# Building a Three-Helix Minibinder Against GTP Cyclohydrolase III

The target was GTP cyclohydrolase III, an archaeal enzyme, and the sequence used may be only one of its domains. The binder was a minibinder of 63 residues. Every structure and every effect below was computed by a prediction model; none has been confirmed by experiment.

Target sequence: MQLTLVQLDNYGPWTVKPSPKPEPYIQSLQGRLFSDIEEEFSARGGLVFSTRFDNMLAVSNGISLEEHENIQEKIHEKYPVTFSMGVGVAEEPYEAQRVASDALRKAGGSRSPDRKGALVGKTLESADGNLVQIAHIDVNHSTSLTNNNPIYDTHHLIQRVHLALMSSLVPFGALVFYMGGDNFMAPSNGLNENNLSAVFEKIKRGLGAGLKAGVGIGVNAVESARLASQGLHDIRNGSSEKQIIFRYSDGKMKAEN

Starting design: GVDEIDREIRARLAKLAIDNPAIQALARAYAAMFGDDDDGDKDLTDEEIQESINLFYDYNFGS

This is the structural model for those sequences.
């Protein structure tokens, strides 16, 4: 699979020079920048996850280096900051982000004044027919939890579930991102249903949080996320009694041949 | 089973943690969340787990 690390150039120093930027300005800038980056990647079948607002991870299968360069140029025209990108390819998401991080680090650190709009790394070869696996994970009975607890206490519980998912799934190469509410998404190539189910049971026993998921397998991130959300919807509306539903692109069967 | 996946997670985290302080902290957080109450001598306290969760939240939403 292919991941792109998007990292703002010299951002920390920029926020305080020549004088500290007002917090509302910084928050608004980060929101607009994320929105524009997500729109550009999703128009090309990619999906962007925020990690720290000055760093983002995109599932970028099917996006060429030329397309990355075009995204970078378009957004740089609109903003007072630049960002650099590292593209990594590996079988599993954790290793792909590690390869992307290493490539970008060799181009200069995020605080280096000389790194400005770098684009480094290598894209996936299309001839290999590599697929994307994304899980859309949801907490059971989240409305009851919200109704019965103060809002911040519910938030604390959801963040404990996030940490449990991160620590339990990174051993299988999966990355877990908080999507708001009681929802998570996980690029998860190489994670099988049996291991995912066993992790959900472990979390239920340890934290009291029941989990469900749709898992999408498609040719790019947008397709895989859509398939994952369809699987999760079938669980939510009672069309299936399963805890986990895998959904495949029609091309999945042909690719296995 | 639950016991088999727990052993596999701990073994894989230990391998990933070699020369990686962030993964070492994550492995301790896992052990604290899913360990026996009596096994807490070397595990993160509830406060340490909460602090790890809070730091992660700040990194994702507060930088």
């Amino acid at each position: 699979m292919q991941l792109t690390l998007v990292q703002l150039d010299n951002y920390g120093p920029w926020t305080v020079k020549p004088s500290p930027k007002p917090e509302p300005y910084i928050q608004s800038l980060q929101g607009r920048l994320f929105s524009d980056i997500e729109e550009e990647f999703s128009a090309r079948g990619g999906l962007v996850f925020s990690t720290r607002f000055d760093n983002m991870l995109a599932v970028s299968n099917g996006i060429s280096l030329e397309e990355h360069e075009n995204i970078q140029e378009k957004i740089h025209e609109k903003y007072p900051v630049t960002f650099s990108m590292g593209v990594g390819v590996a079988e599993e998401p954790y290793e792909a982000q590690r390869v992307a991080s290493d490539a970008l680090r060799k181009a200069g650190g995020s605080r280096s004044p000389d790194r400005k709009g770098a684009l480094v790394g290598k894209t996936l070869e299309s001839a290999d027919g590599n697929l994307v696996q994304i899980a859309h994970i949801d907490v059971n009975h989240s409305t009851s939890l919200t109704n019965n607890n103060p809002i911040y206490d519910t938030h604390h519980l959801i963040q404990r579930v996030h940490l449990a998912l991160m620590s339990s799934l990174v051993p299988f190469g999966a990355l877990v991102f908080y999507m708001g509410g009681d929802n998570f998404m996980a690029p998860s190539n190489g994670l099988n249903e049996n291991n995912l189910s066993a992790v959900f049971e472990k979390i239920k026993r340890g934290l009291g949080a029941g989990l469900k998921a749709g898992v999408g397998i498609g040719v790019n991130a947008v397709e895989s996320a859509r398939l994952a959300s369809q699987g999760l919807h079938d669980i939510r509306n009672g069309s299936s009694e399963k805890q986990i539903i895998f959904r495949y692109s029609d091309g999945k069967m042909k690719a296995e041949n | 089973g639950v016991d088999e996946i727990d052993r596999e997670i701990r073994a894989r985290l230990a391998k990933l943690a070699i020369d990686n302080p962030a993964i070492q902290a994550l492995a301790r957080a896992y052990a604290a969340m899913f360990g026996d109450d009596d096994d807490g001598d070397k595990d993160l306290t509830d406060e340490e787990i909460q602090e790890s969760i809070n730091l992660f939240y700040d990194y994702n939403f507060g930088s």

The starting design sat on the target through its first two helices. On helix 1, Val2 and Asp6 met the target's Lys202, with Asp6 forming a salt bridge to it. Further along, Ile5, Glu8, Ile9 and Arg12 gathered around the target's Phe172, and Arg12 also hydrogen-bonded to the backbone of Pro171. Helix 2 laid Leu26, Ala29, Tyr30, Met33 and Phe34 over a mostly nonpolar helical surface that included Leu163, Ala164 and Ser167. Helix 3 had no steady contact with the target.

Each design below changed one residue of the parent, meaning the best design so far. Try to guess each outcome from the chemistry before reading on.

## Aspartate in place of Ser63

With aspartate in place of Ser63, the binder was predicted to hold on to the target about as tightly as the parent did, so the parent stayed as it was. Residue 63 is the last in the chain, in a loop. Neither serine nor the charged aspartate made a steady contact with the target. The modelled pose shifted, but the contacts gave that shift no clear meaning.

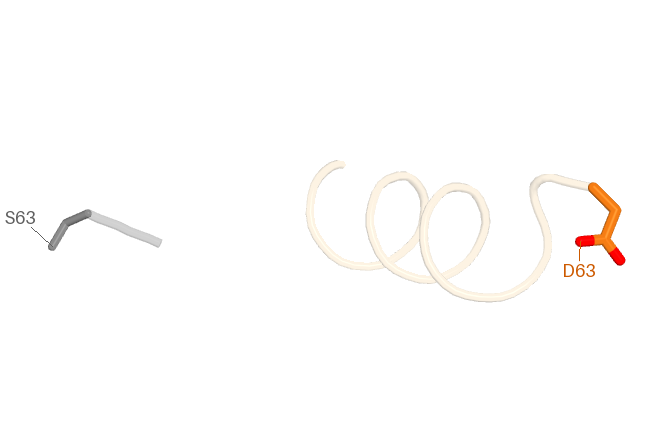
Close-up of aspartate in place of Ser63, with the old side chain in gray and the new one in orange; no target residue is close enough to be drawn. Dashes in these pictures mark polar contacts in a single prediction; the discussion ignores those that don't recur across predictions.

## Threonine in place of Tyr57

The swap of Tyr57 for threonine was predicted to improve affinity for the target, and this design became the parent. Position 57 lies on helix 3. The large aromatic tyrosine had no steady partner on the target, and neither did the small threonine, so the contacts do not explain the gain.

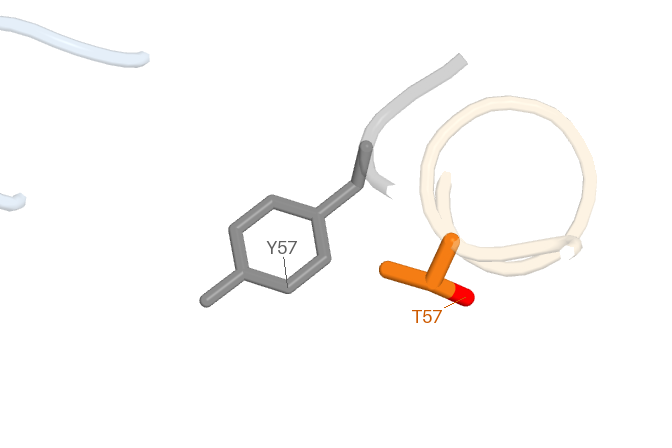
Close-up of threonine in place of Tyr57; no target residue is close enough to be drawn.

## Methionine in place of Ile53

Compared with the parent, methionine in place of Ile53 was predicted to enhance affinity for the target, and the swap was carried forward. This residue is also on helix 3. Both side chains are nonpolar, and neither held a steady contact. The pose shifted, yet nothing in the contacts accounts for the improvement.

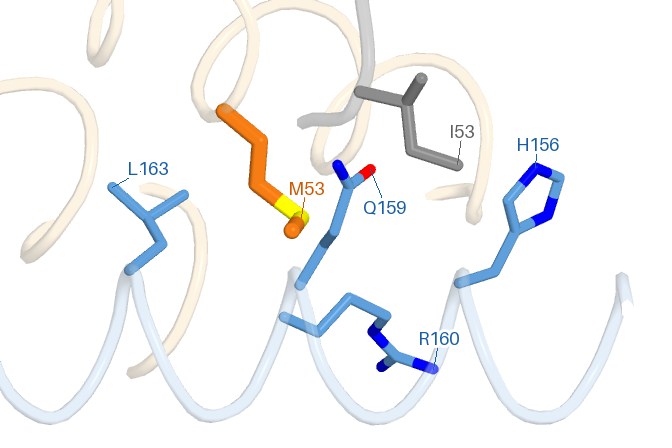
Close-up of methionine in place of Ile53, with the target's His156, Gln159, Arg160 and Leu163.

## Tyrosine in place of Arg12

The predicted binding outcome for tyrosine in place of Arg12, with the parent as the point of comparison, was a large loss, and the parent was kept. Arg12, on helix 1, had hydrogen-bonded to the backbone of the target's Pro171 and packed against Pro171 and Phe172. The tyrosine design could not be placed with confidence, so its contacts cannot be compared. One likely factor is that tyrosine lacks arginine's long, charged side chain.

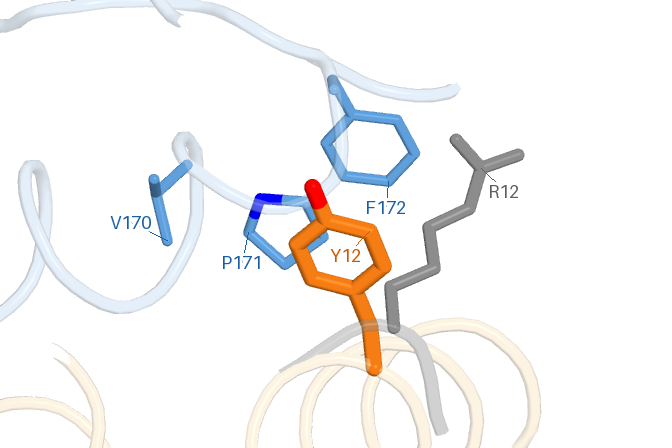
Close-up of tyrosine in place of Arg12, with the target's Val170, Pro171 and Phe172.

## Threonine in place of Ser52

Threonine in place of Ser52 was predicted to give an interface likely better than the parent's, and this design became the new parent. Ser52, on helix 3, had no steady contact. Threonine packed against the target's Gly208. Its extra methyl group probably supplied the added surface.

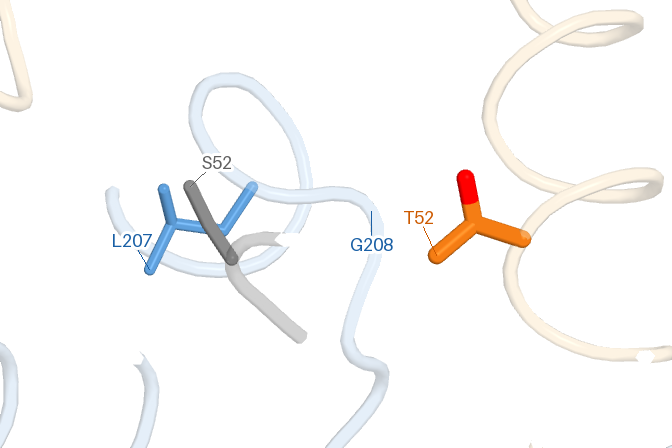
Close-up of threonine in place of Ser52, with the target's Leu207 and Gly208.

## Tryptophan in place of Glu8

With tryptophan in place of Glu8, the binder was predicted to hold on to the target far more loosely than the parent did, and the swap was dropped. Glu8, on helix 1, had packed against the target's Phe172. Tryptophan kept that contact and added Pro171, but the pose shifted. Arg12 lost both its hydrogen bond to the backbone of Pro171 and its packing on Phe172, while Ile5 lost Val199. The bulk of tryptophan may have disturbed these neighbors, at a cost greater than its own new contact repaid.

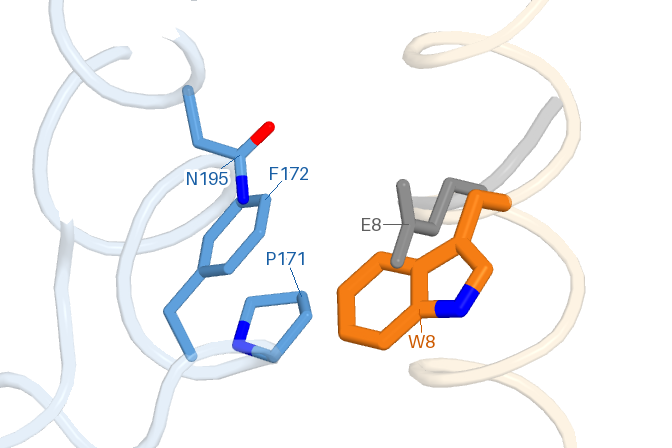
Close-up of tryptophan in place of Glu8, with the target's Pro171, Phe172 and Asn195.

## Glutamate in place of Met33

The swap of Met33 for glutamate was predicted to leave affinity for the target as it was, and the parent did not change. Met33, on helix 2, had packed against the target's Leu163 and Ala164. Glutamate gave up both, forming a salt bridge with Arg160 and packing against Leu207 instead. A charge pairing seems to have roughly offset the lost nonpolar packing.

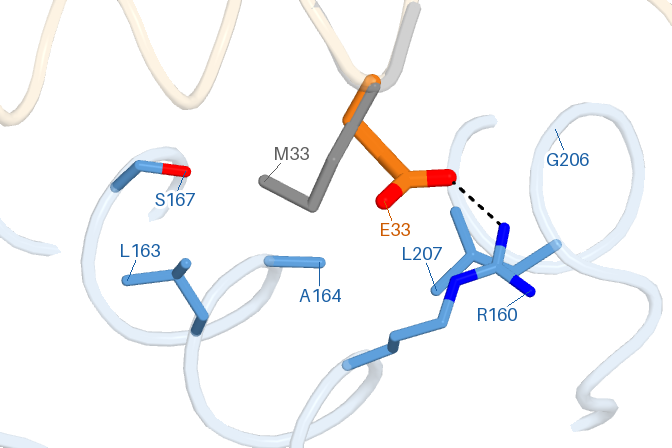
Close-up of glutamate in place of Met33, with the target's Arg160, Leu163, Ala164, Ser167, Gly206 and Leu207.

## Leucine in place of Ile49

Compared with the parent, leucine in place of Ile49 was predicted to reduce affinity for the target, so the parent stood. Ile49, on helix 3, had packed against the target's Lys204 and Gly208; leucine held neither. The pose shifted as well, and Leu55, Phe56 and Asp58 each lost a contact. The two side chains are equal in size but differ in shape, which may have mattered here, though the shift makes the cause hard to isolate.

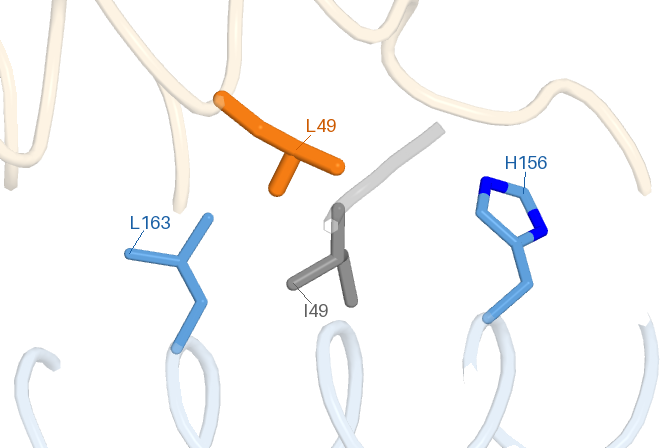
Close-up of leucine in place of Ile49, with the target's His156 and Leu163.

## Asparagine in place of Ser63

The predicted binding outcome for asparagine in place of Ser63, with the parent as the point of comparison, was a wash, and the parent was retained. Ser63 had only grazed the target's Arg236, and asparagine had no steady contact at all. With so little to lose at this end of the chain, a flat result is unsurprising.

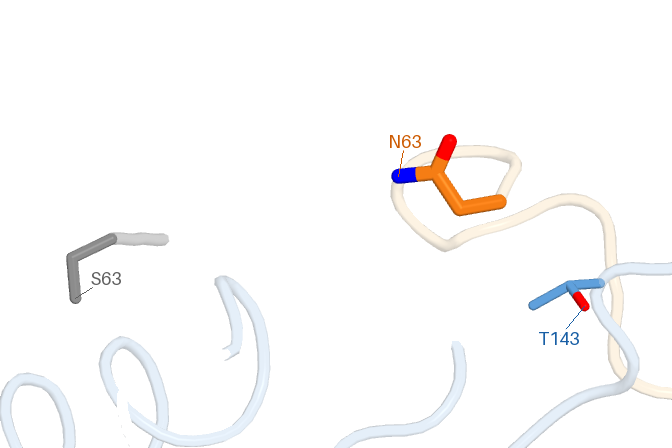
Close-up of asparagine in place of Ser63, with the target's Thr143.

## Isoleucine in place of Leu16

Isoleucine in place of Leu16 was predicted to give an interface likely worse than the parent's, and it was not carried forward. Leu16, on helix 1, had packed against the target's Val170. Isoleucine, equally nonpolar and equal in size, only brushed it. The different branching of the side chain probably cost the contact.

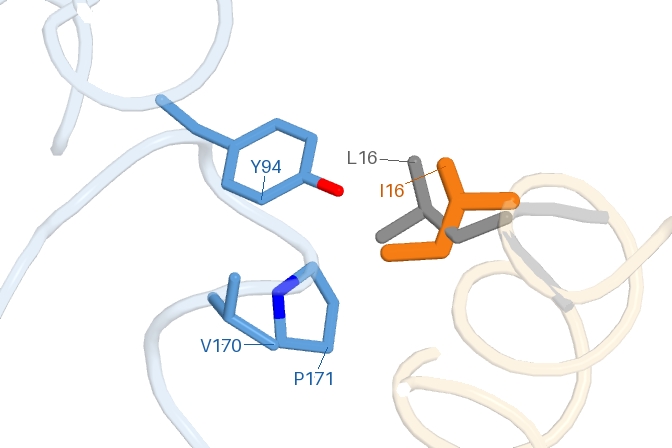
Close-up of isoleucine in place of Leu16, with the target's Tyr94, Val170 and Pro171.

## Glutamate in place of Asp43

With glutamate in place of Asp43, the binder was predicted to hold on to the target more loosely than the parent did, and the parent remained in place. Asp43, in a loop, had formed a salt bridge with the target's Arg205. The longer glutamate paired with Arg160 instead, and the pose shifted. Phe34 lost Leu207, Phe56 lost Ala209, and Leu55 lost a backbone hydrogen bond to Asn147. The charge still found a partner, so the loss more likely reflects these other contacts.

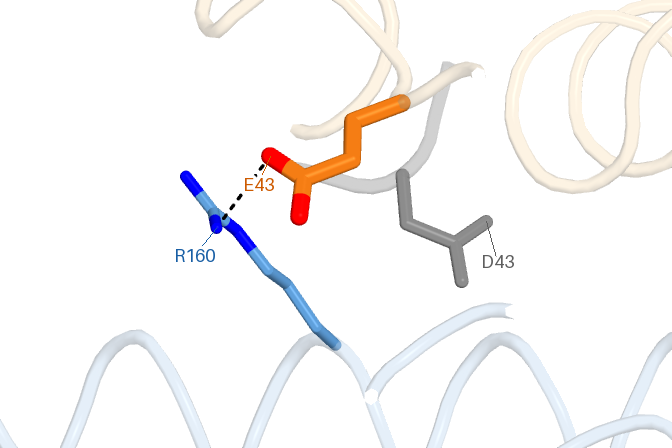
Close-up of glutamate in place of Asp43, with the target's Arg160.

## Tyrosine in place of Met53

The swap of Met53 for tyrosine was predicted to weaken affinity for the target by a large margin, and methionine was kept. Met53 had made only light contact with the target's Asn140, His141, Ser142 and Gly208, and tyrosine made no steady one. The pose shifted, with Phe34 losing Leu207 and Leu44 losing both Gly206 and Leu207. The bulkier, rigid ring may have fitted poorly, with most of the visible damage appearing at other residues.

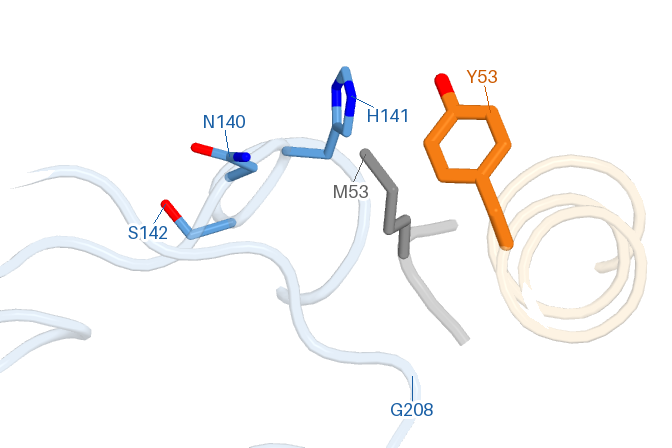
Close-up of tyrosine in place of Met53, with the target's Asn140, His141, Ser142 and Gly208.

## Glutamate in place of Asp6

Compared with the parent, glutamate in place of Asp6 was predicted to reduce affinity for the target greatly, and the parent was unchanged. Asp6, on helix 1, had packed against the target's Lys202 and formed a salt bridge with it. Glutamate carries the same charge on a longer side chain, yet the model reached no reliable placement for this design. The added length may be the problem, but there are no dependable new contacts to show it.

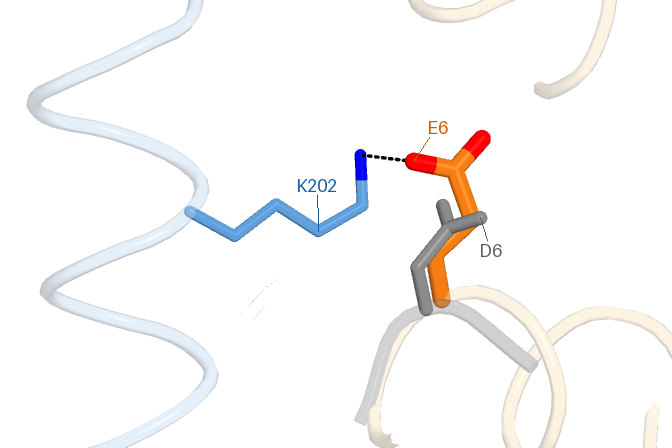
Close-up of glutamate in place of Asp6, with the target's Lys202.

## Tyrosine in place of Thr57

The predicted binding outcome for tyrosine in place of Thr57, with the parent as the point of comparison, was a large gain, and this design became the parent. It restored the original residue, now beside Thr52 and Met53. Thr57 had only skimmed the target. Tyr57 packed against Thr51, Arg52 and Met166 and hydrogen-bonded to His162. The pose shifted, bringing Leu16, Asn20 and Ile23 onto the target's Tyr94, while Asp43 and Leu44 gave up contacts with Arg205. A large aromatic side chain with a polar hydroxyl plausibly suits this mixed surface, but only in a pose that reaches it.

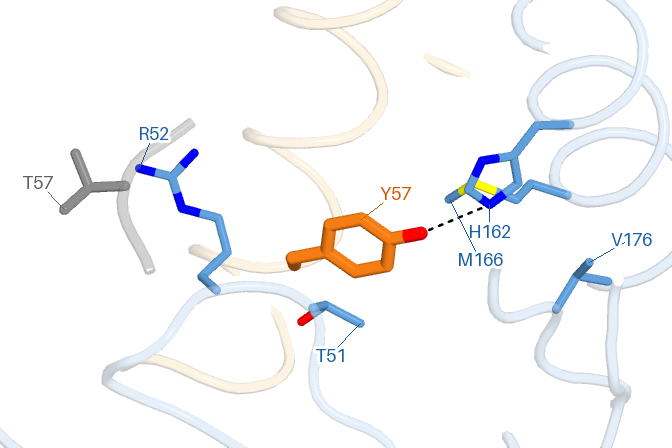
Close-up of tyrosine in place of Thr57, with the target's Thr51, Arg52, His162, Met166 and Val176.

## Leucine in place of Phe56

Leucine in place of Phe56 was predicted to give an interface likely worse than the parent's, and phenylalanine stayed. Phe56, on helix 3, had packed against the target's Tyr94, Met166, Val170 and Leu175. Leucine kept only Met166. Nearby, Tyr57 lost its hydrogen bond to His162, and Leu16 exchanged Tyr94 for Val170. The smaller, non-aromatic side chain probably covered too little of this nonpolar patch.

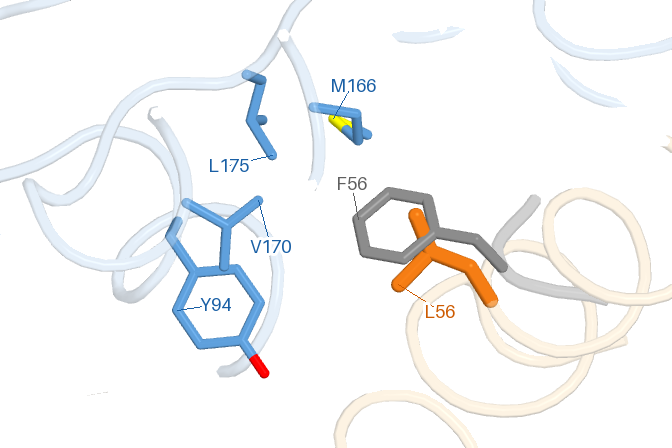
Close-up of leucine in place of Phe56, with the target's Tyr94, Met166, Val170 and Leu175.

## The best design

The best design was the one that returned tyrosine to position 57. It differs from the start only by threonine at 52 and methionine at 53, and its predicted gain over the start is large.

Final design: GVDEIDREIRARLAKLAIDNPAIQALARAYAAMFGDDDDGDKDLTDEEIQETMNLFYDYNFGS

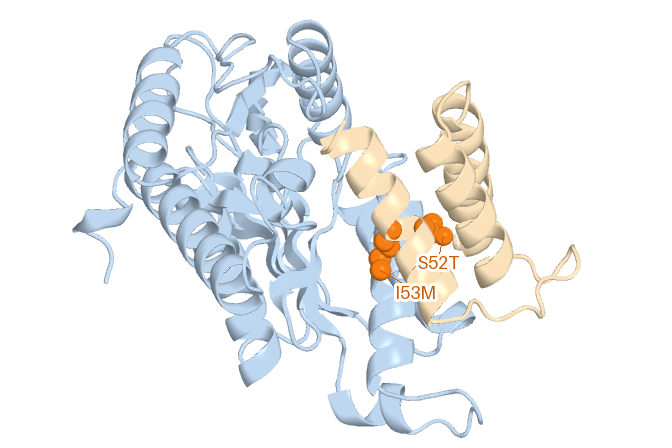
The whole final complex, with the target in pale blue, the binder in pale orange, and the side chains that differ from the start as orange spheres.

## What this target wants from a binder

The predictions favor using all three helices. On helix 1, they favor aspartate at position 6 facing the target's Lys202, arginine at 12 reaching the backbone of Pro171, and leucine at 16 against nonpolar or aromatic neighbors. Glutamate at 8 was preferred to tryptophan, a warning against forcing bulk in beside Phe172. On helix 2, position 33 accepted either a nonpolar methionine or a glutamate that could pair with Arg160.

Helix 3 carried much of the final interface. There the predictions favor phenylalanine at 56 over the nonpolar patch around Met166, and tyrosine at 57 near Arg52 and His162. Position 57 also teaches caution: threonine was preferred in the original pose and tyrosine in the later one, so a side chain's value depended on its setting. Methionine at 53 was preferred to both isoleucine and tyrosine, and in the final model it packed against His162, Leu163 and Met166. Threonine at 52 was preferred to serine.

Isoleucine at 49 and aspartate at 43 were also preferred to their close relatives, but those tests came before the last shift in pose and may not transfer. The chain end at 63 mattered little. Above all, the predictions advise against assuming that a similar charge or an equal size makes a swap safe: glutamate for Asp6 and isoleucine for Leu16 both lost ground.